A leucine in a helix, just before the chain turns into a loop, marks this site on a bacterial tRNA-specific adenosine deaminase. The binder is a 115-residue nanobody. All structures and outcomes here are computed, with binding judged from modelled complexes rather than measured.

Target sequence: MRSDFDEKFMRHALSLADKAESLGEIPVGAVLVDSEGNILGEGWNFSITENDPTAHAEIVALRNAAKKVQNYRLLNTTLYVTLEPCTMCAGAILHSRIQRLVFGASDYKTGAVGSRFHFLMIIK

Starting nanobody: QVQLQESGGGLVQPGGSLRLSCAASGSIFSSYAMGWYRQPPGKQREWVATIRKGGGTNYADSVKGRFAISRDNAKNTVYLQMNDLKPEDTAVYYCNAVNMFSNSWGQGTQVTVSS

Here is the predicted structure of the unmutated complex.
Amino acid sequence: MRSDFDEKFMRHALSLADKAESLGEIPVGAVLVDSEGNILGEGWNFSITENDPTAHAEIVALRNAAKKVQNYRLLNTTLYVTLEPCTMCAGAILHSRIQRLVFGASDYKTGAVGSRFHFLMIIK
Amino acid sequence: QVQLQESGGGLVQPGGSLRLSCAASGSIFSSYAMGWYRQPPGKQREWVATIRKGGGTNYADSVKGRFAISRDNAKNTVYLQMNDLKPEDTAVYYCNAVNMFSNSWGQGTQVTVSS
């Protein structure tokens, strides 16, 4: 089912967020996946590491995927990101023509941390 | 592509010190953030320390105050100074180099802390 597929790749995005944390970054991870389950691009937050205010996990993942497939239009793909995208990243997502956006939210409440997935369909 | 080679591991008594080195080649070293990870016997690899391109450092709680990461961009080398070593520090230590495009690992060097 689609929910099992989404859970797998959101777990992958969470592992990328852990890498961001180890670098002293805001712990956000992202992964772009095609309809067959192939990872096209990965990213985590690099804003501090690269001195680049635009180097958010989503932007990094989209750029890496576009270079891999040699096309800036990333049709029939799903972007998994561990946190709701900001306005800048939402704009980049629209330009990339991805089909689906899946993003997580975390509950920071002590001792009972859990994540829920939120789904956005971008196709018109 | 960056190539990484760790060295400096060995056998040391509790309370002792070791200095690990990681030499990088095949790419521009100064473009990478560098890190050390370790894999204790029978456990998953765990993060130890990171040093960014600009020199900012971050440490796992278990090693703060005992370990120090540093880099020498002229020698393409990152170091891990390990002081006050404890038996739980026994692991294979891996060097890591990352940027937005790549995530490279060395082959590891064994550190054994035992009397």

Numbering runs sequentially along each chain, not by an antibody scheme. Each mutant is made from, and compared with, the incumbent, the best design so far. Mutated residues always belong to the binder, and the partners they touch to the target.

## Mutant 1: K53H/N58D/N99S

In CDR2, Lys53 forms a salt bridge with target Glu50, and Asn58 hydrogen-bonds to the Glu21 backbone. Asn99 in CDR3 grazes Phe46 and Glu50. Should K53H/N58D/N99S be a priority to make?

No, predicted binding falls sharply, and no reliable pose emerges. Histidine is mostly uncharged and aspartate cannot donate a hydrogen bond, so two contacts may fail together.

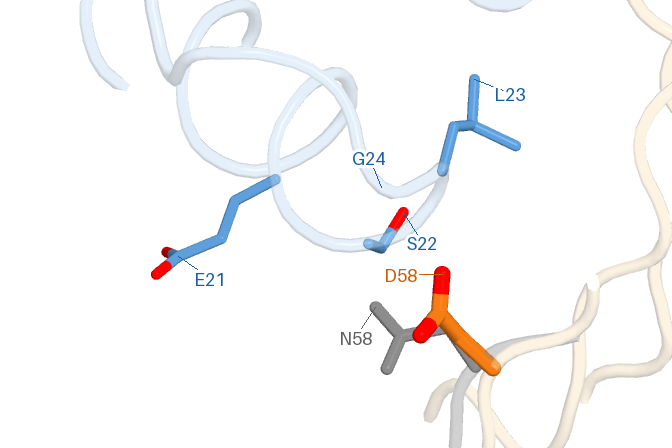
N58D near target Glu21, Ser22 and Leu23, with the old side chain gray, the new one orange and target residues blue. Only one of the repeated predictions is pictured each time, with dashes for its possible hydrogen bonds; the discussion ignores those that don't recur across predictions.

## Mutant 2: S31L/T50P

Ser31 in CDR1 brushes target Glu50. Thr50 in CDR2 hydrogen-bonds to the Ser22 backbone and rests against Ser22 and Leu23. Is predicted binding up, down or flat after S31L/T50P?

Far down, with no convincing complex. Proline lacks the hydroxyl and could distort the strand, though Leu31 may share the blame.

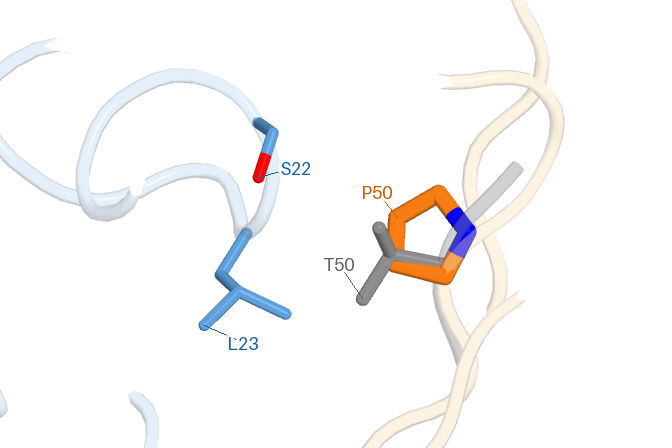
T50P beside target Ser22 and Leu23.

## Mutant 3: N58R/M100Q

Asn58 bonds to the target's Glu21 backbone. Met100 in CDR3 lies against Phe46, Glu50 and Val60, while its backbone bonds to Asn64. Should N58R/M100Q bind tighter, looser or the same?

Looser, by prediction, and its placement is uncertain. Glutamine may suit that partly hydrophobic patch poorly, or arginine may crowd position 58.

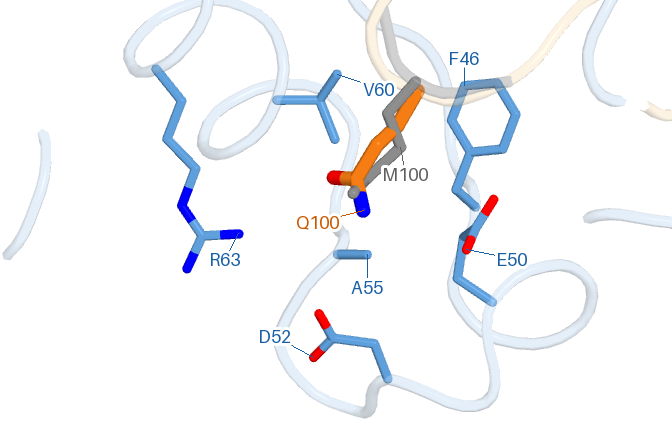
M100Q among target Phe46, Glu50 and Val60.

## Mutant 4: N99S/N103E

Both CDR3 asparagines make only glancing contact, Asn99 with target Phe46 and Glu50, and Asn103 with Lys19 and Trp44. Does N99S/N103E favour binding or disfavour it?

The model says it favours binding, so this becomes the incumbent. Glu103 forms a salt bridge with Lys19, Ser99 only skims Phe46, and binder Arg52 gains contact with Thr49. The new charge pair is the likeliest reason, although neither mutation is tested alone.

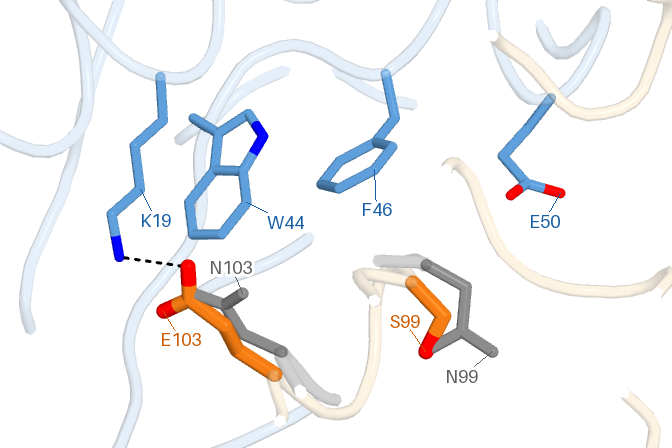
N103E and N99S with target Lys19, Trp44, Phe46 and Glu50.

## Mutant 5: S99T/F101Y/E103L

Within CDR3, Ser99 skims target Phe46, Phe101 grazes Asn64 and Lys67, and Glu103 pairs with Lys19. Should we expect S99T/F101Y/E103L to bind worse than the incumbent?

Yes, much worse, and the model cannot place it reliably. Leucine cannot keep the salt bridge, which plausibly accounts for part of the loss.

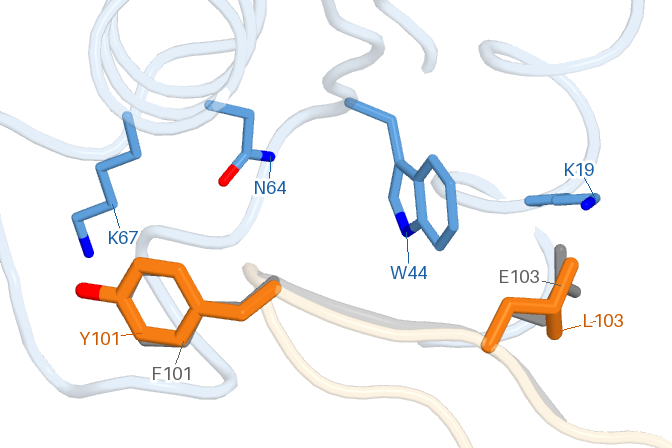
F101Y and E103L laid onto the earlier design's pose, near target Lys19, Asn64 and Lys67.

## Mutant 6: K53R/F101L

Lys53 pairs with target Glu50, and Phe101 lightly touches Asn64 and Lys67. Is K53R/F101L predicted to enhance affinity, reduce it or leave it alone?

It is predicted to reduce it. Yet Arg53 keeps the salt bridge and Leu101 grazes the same neighbours, so the contacts do not explain the drop.

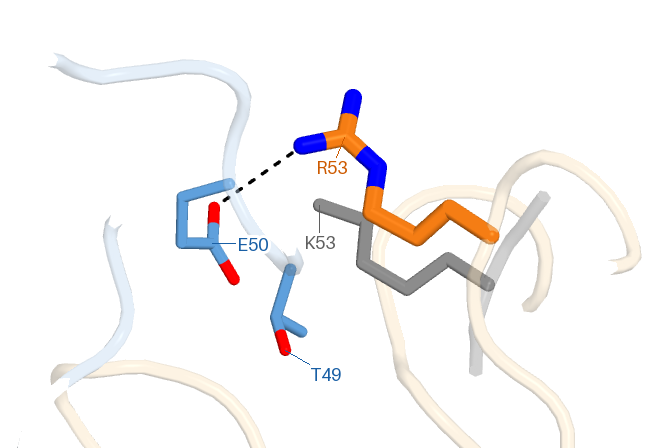
K53R beside target Thr49 and Glu50.

## Mutant 7: I28T/F101H

Ile28 in CDR1 has no lasting contact with the target, while Phe101 brushes Asn64 and Lys67. Does I28T/F101H deserve priority?

Yes, predicted binding rises, and both mutations carry forward. His101 hydrogen-bonds to Asn64, whereas Thr28 stays out of contact. A polar ring probably suits these polar neighbours better than phenylalanine does, though Thr28 could help indirectly.

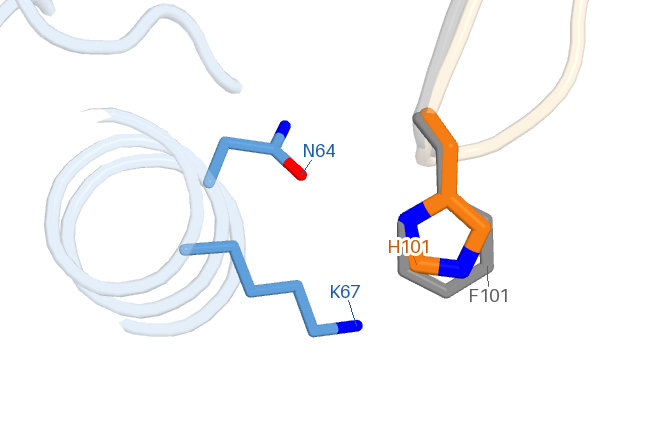
F101H beside target Asn64 and Lys67.

## Mutant 8: S31D/T50N/R52Y

Ser31 grazes target Glu50, and Thr50 bonds to the Ser22 backbone while touching Ser22 and Leu23. Arg52 in CDR2 bonds to the Leu23 backbone and lies against Leu23, Ile48 and Thr49. Which way does modelled binding move after S31D/T50N/R52Y?

Down. Tyr52 keeps the backbone bond and the contacts with Ile48 and Thr49, but Asn50 merely rests on Leu23 and Asp31 makes no lasting contact. Binder Asn58 loses backbone bonds to Glu21 and Ser22, and binder Val98 trades Leu23 for Phe46. The lost hydrogen bonds may contribute, as may repulsion between Asp31 and target Glu50.

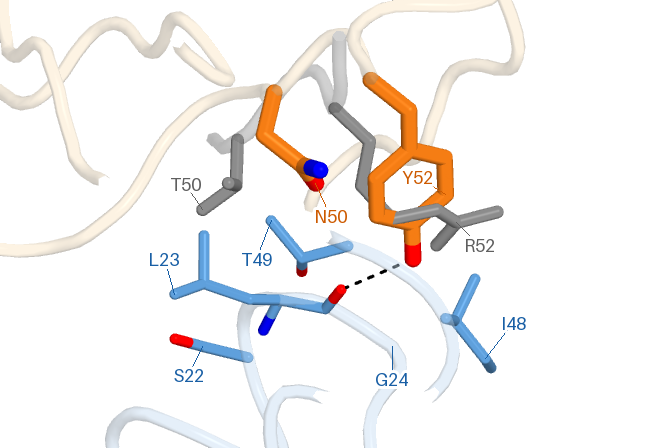
R52Y and T50N near target Ser22, Leu23, Ile48 and Thr49.

## Mutant 9: T50N/V98Y

Thr50 contacts target Ser22 and Leu23, and Val98 in CDR3 sits against Leu23 and Trp44. What is the verdict on T50N/V98Y: tighter, looser or the same?

About the same, as modelled, so the incumbent stays. Asn50 bonds to the Leu23 backbone, Tyr98 spans Leu23 and Phe46, and framework Trp47 gains contact with Leu23. Binder Asn58 again loses its two backbone bonds, so gains and losses may cancel.

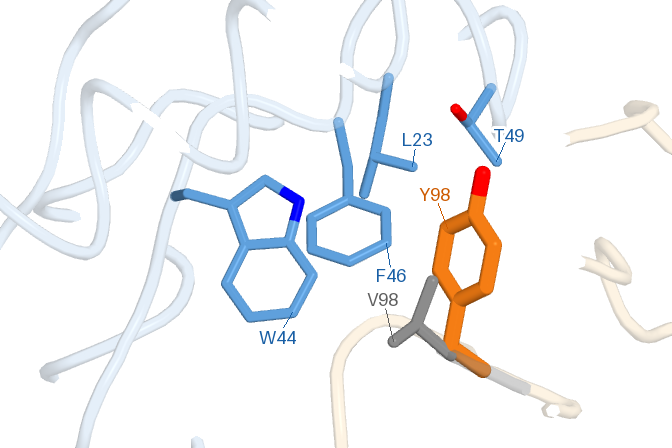
V98Y among target Leu23, Trp44, Phe46 and Thr49.

## Mutant 10: G54D/M100R

Gly54 in CDR2 has no regular partner, while Met100 covers target Phe46, Glu50 and Val60. Does G54D/M100R favour or disfavour predicted binding?

Neither, it seems, and it is not kept. Arg100 leaves Val60 but still lies against Phe46 and forms salt bridges with target Glu50 and Asp52. Asp54 finds no partner. Binder Lys53 loses its bridge to Glu50 and Asn58 its backbone bonds, suggesting that the new contacts only replace old ones.

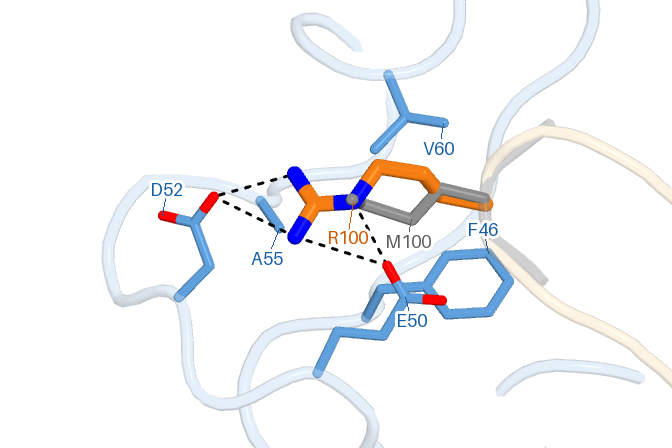
M100R among target Phe46, Glu50, Asp52 and Val60.

## Mutant 11: S31D/R52Y

Ser31 brushes target Glu50, while Arg52 bonds to the Leu23 backbone and touches Leu23, Ile48 and Thr49. Is S31D/R52Y expected to bind worse than the incumbent?

Yes, far worse, with no dependable pose. It differs from mutant 8 only in retaining Thr50, so asparagine at that position appears to accommodate this pair better.

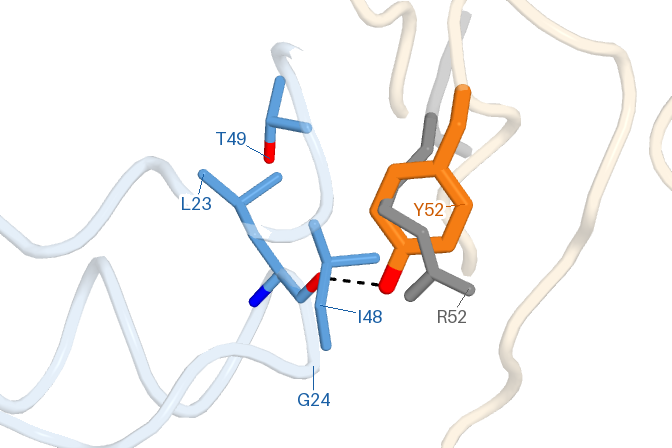
R52Y near target Leu23, Ile48 and Thr49.

## Mutant 12: T50N/R52Y/V98Y

Thr50, Arg52 and Val98 all touch target Leu23, with the first also reaching Ser22, the second Ile48 and Thr49, and the third Trp44. Would you class T50N/R52Y/V98Y as affinity-enhancing, reducing or neutral?

Enhancing, by prediction, and it becomes the incumbent. Asn50 and Tyr52 both bond to the Leu23 backbone, and binder Asn58 shifts there from Glu21 and Ser22. Tyr52 lies against Ile48 and Thr49, Tyr98 covers Leu23, Phe46 and Thr49, and the Met100 backbone gains a bond to target Glu50.

Only R52Y separates this from mutant 9, so it helps in this setting despite appearing in two poorer mutants. Its ring probably needs suitable neighbours to fit.

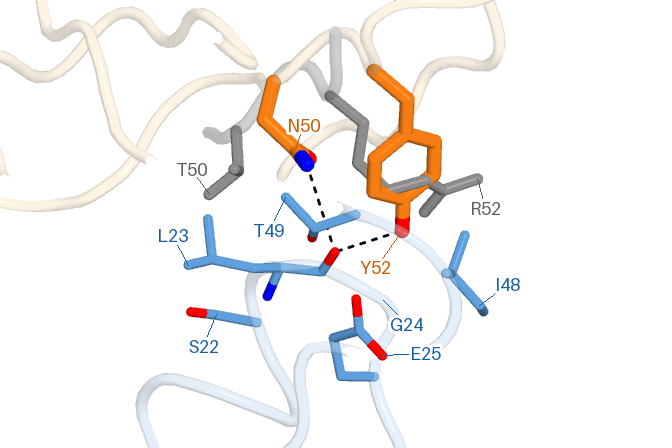
R52Y and T50N around target Leu23, Ile48 and Thr49.

## Mutant 13: K53N/M100D/E103Y

Lys53 and Glu103 pair with target Glu50 and Lys19 respectively, and Met100 covers Phe46, Glu50 and Val60. Is K53N/M100D/E103Y worth prioritizing?

No, predicted binding drops steeply, and no trustworthy complex forms. The mutations remove both salt bridges and put an acid near Glu50, and any of these could hurt.

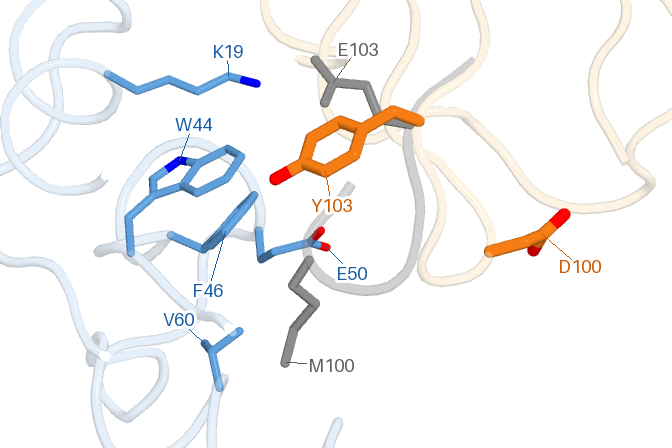
M100D and E103Y laid onto the earlier design's pose, near target Lys19, Phe46, Glu50 and Val60.

## Mutant 14: Y52S/Y98L

Tyr52 bonds to the target's Leu23 backbone and contacts Ile48 and Thr49, while Tyr98 covers Leu23, Phe46 and Thr49. Does computed binding go up, go down or stay flat with Y52S/Y98L?

It goes far down, leaving the pose unresolved. The smaller side chains probably cannot fill the space that the two rings share.

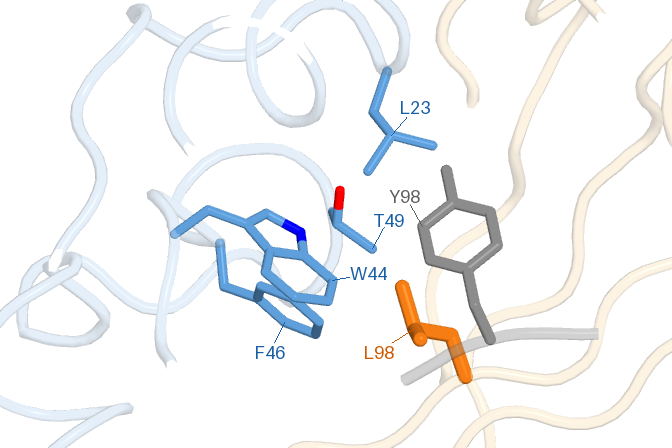
Y98L among target Leu23, Trp44, Phe46 and Thr49.

## Mutant 15: N58Q/H101L/E103Y

Asn58 bonds to the target's Leu23 backbone, His101 now only grazes Asn64 and Lys67, and Glu103 pairs with Lys19. Is N58Q/H101L/E103Y likely to bind tighter, looser or the same?

Much looser, the model suggests, with no settled placement. Every mutant that replaces Glu103 fares badly, which points to its salt bridge, but each also carries other mutations.

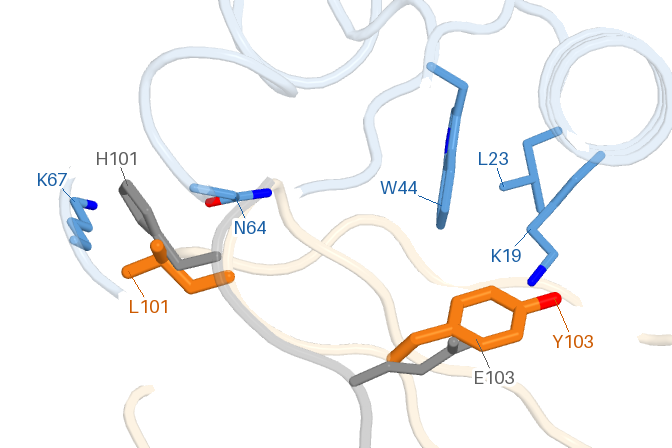
E103Y and H101L near target Lys19, Asn64 and Lys67.

## Mutant 16: A33S/N50F

Ala33 in CDR1 just reaches target Thr49, and Asn50 touches Leu23 and bonds to its backbone. Does the prediction for A33S/N50F favour binding or disfavour it?

It strongly disfavours binding and offers no credible pose. Phenylalanine cannot make that hydrogen bond and may crowd the nearby tyrosines, though an effect of Ser33 cannot be excluded.

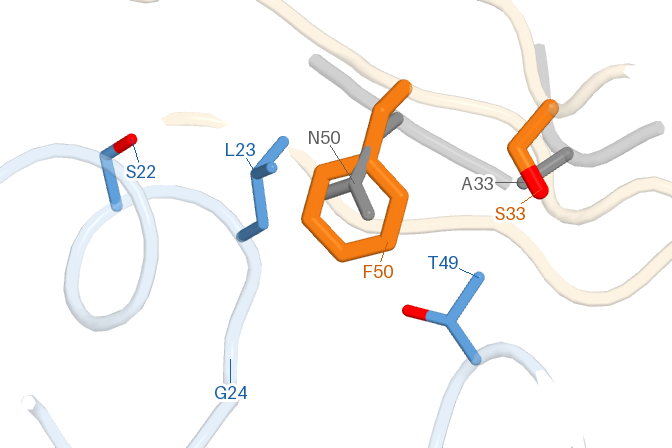
N50F and A33S near target Ser22, Leu23 and Thr49.

## What this target wants

The best design is mutant 12, which carries I28T/T50N/R52Y/V98Y/N99S/F101H/N103E. It is predicted to bind far better than the start, with moderate confidence in the interface.

Final sequence: QVQLQESGGGLVQPGGSLRLSCAASGSTFSSYAMGWYRQPPGKQREWVANIYKGGGTNYADSVKGRFAISRDNAKNTVYLQMNDLKPEDTAVYYCNAYSMHSESWGQGTQVTVSS

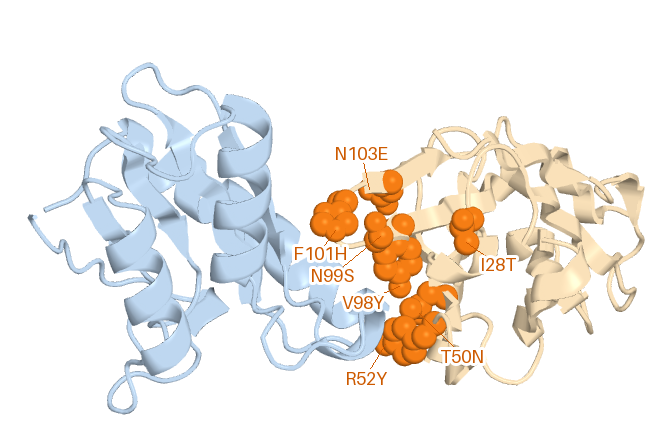
The whole final complex, with the target pale blue, the binder pale orange and side chains that differ from the start as orange spheres.

The predictions favour a binder built around target Leu23. Binder Asn50, Tyr52 and Asn58 hydrogen-bond to its backbone, while framework Trp47 rests on neighbouring Ser22. Tyrosines at 52 and 98 together cover Leu23, Phe46, Ile48 and Thr49, and they do best as a set with Asn50.

Around this core, the models favour complementary charges, with binder Lys53 facing target Glu50 and binder Glu103 facing Lys19. Position 100 suits a long side chain against Phe46, either methionine or, with no net gain, arginine. Histidine looks useful at 101, although its bond to Asn64 does not persist.

The predictions argue against proline or phenylalanine at 50, shrinking both tyrosines, acids near target Glu50, and giving up the Lys19 salt bridge. These warnings come from combined mutations, so the cost of each alone remains uncertain.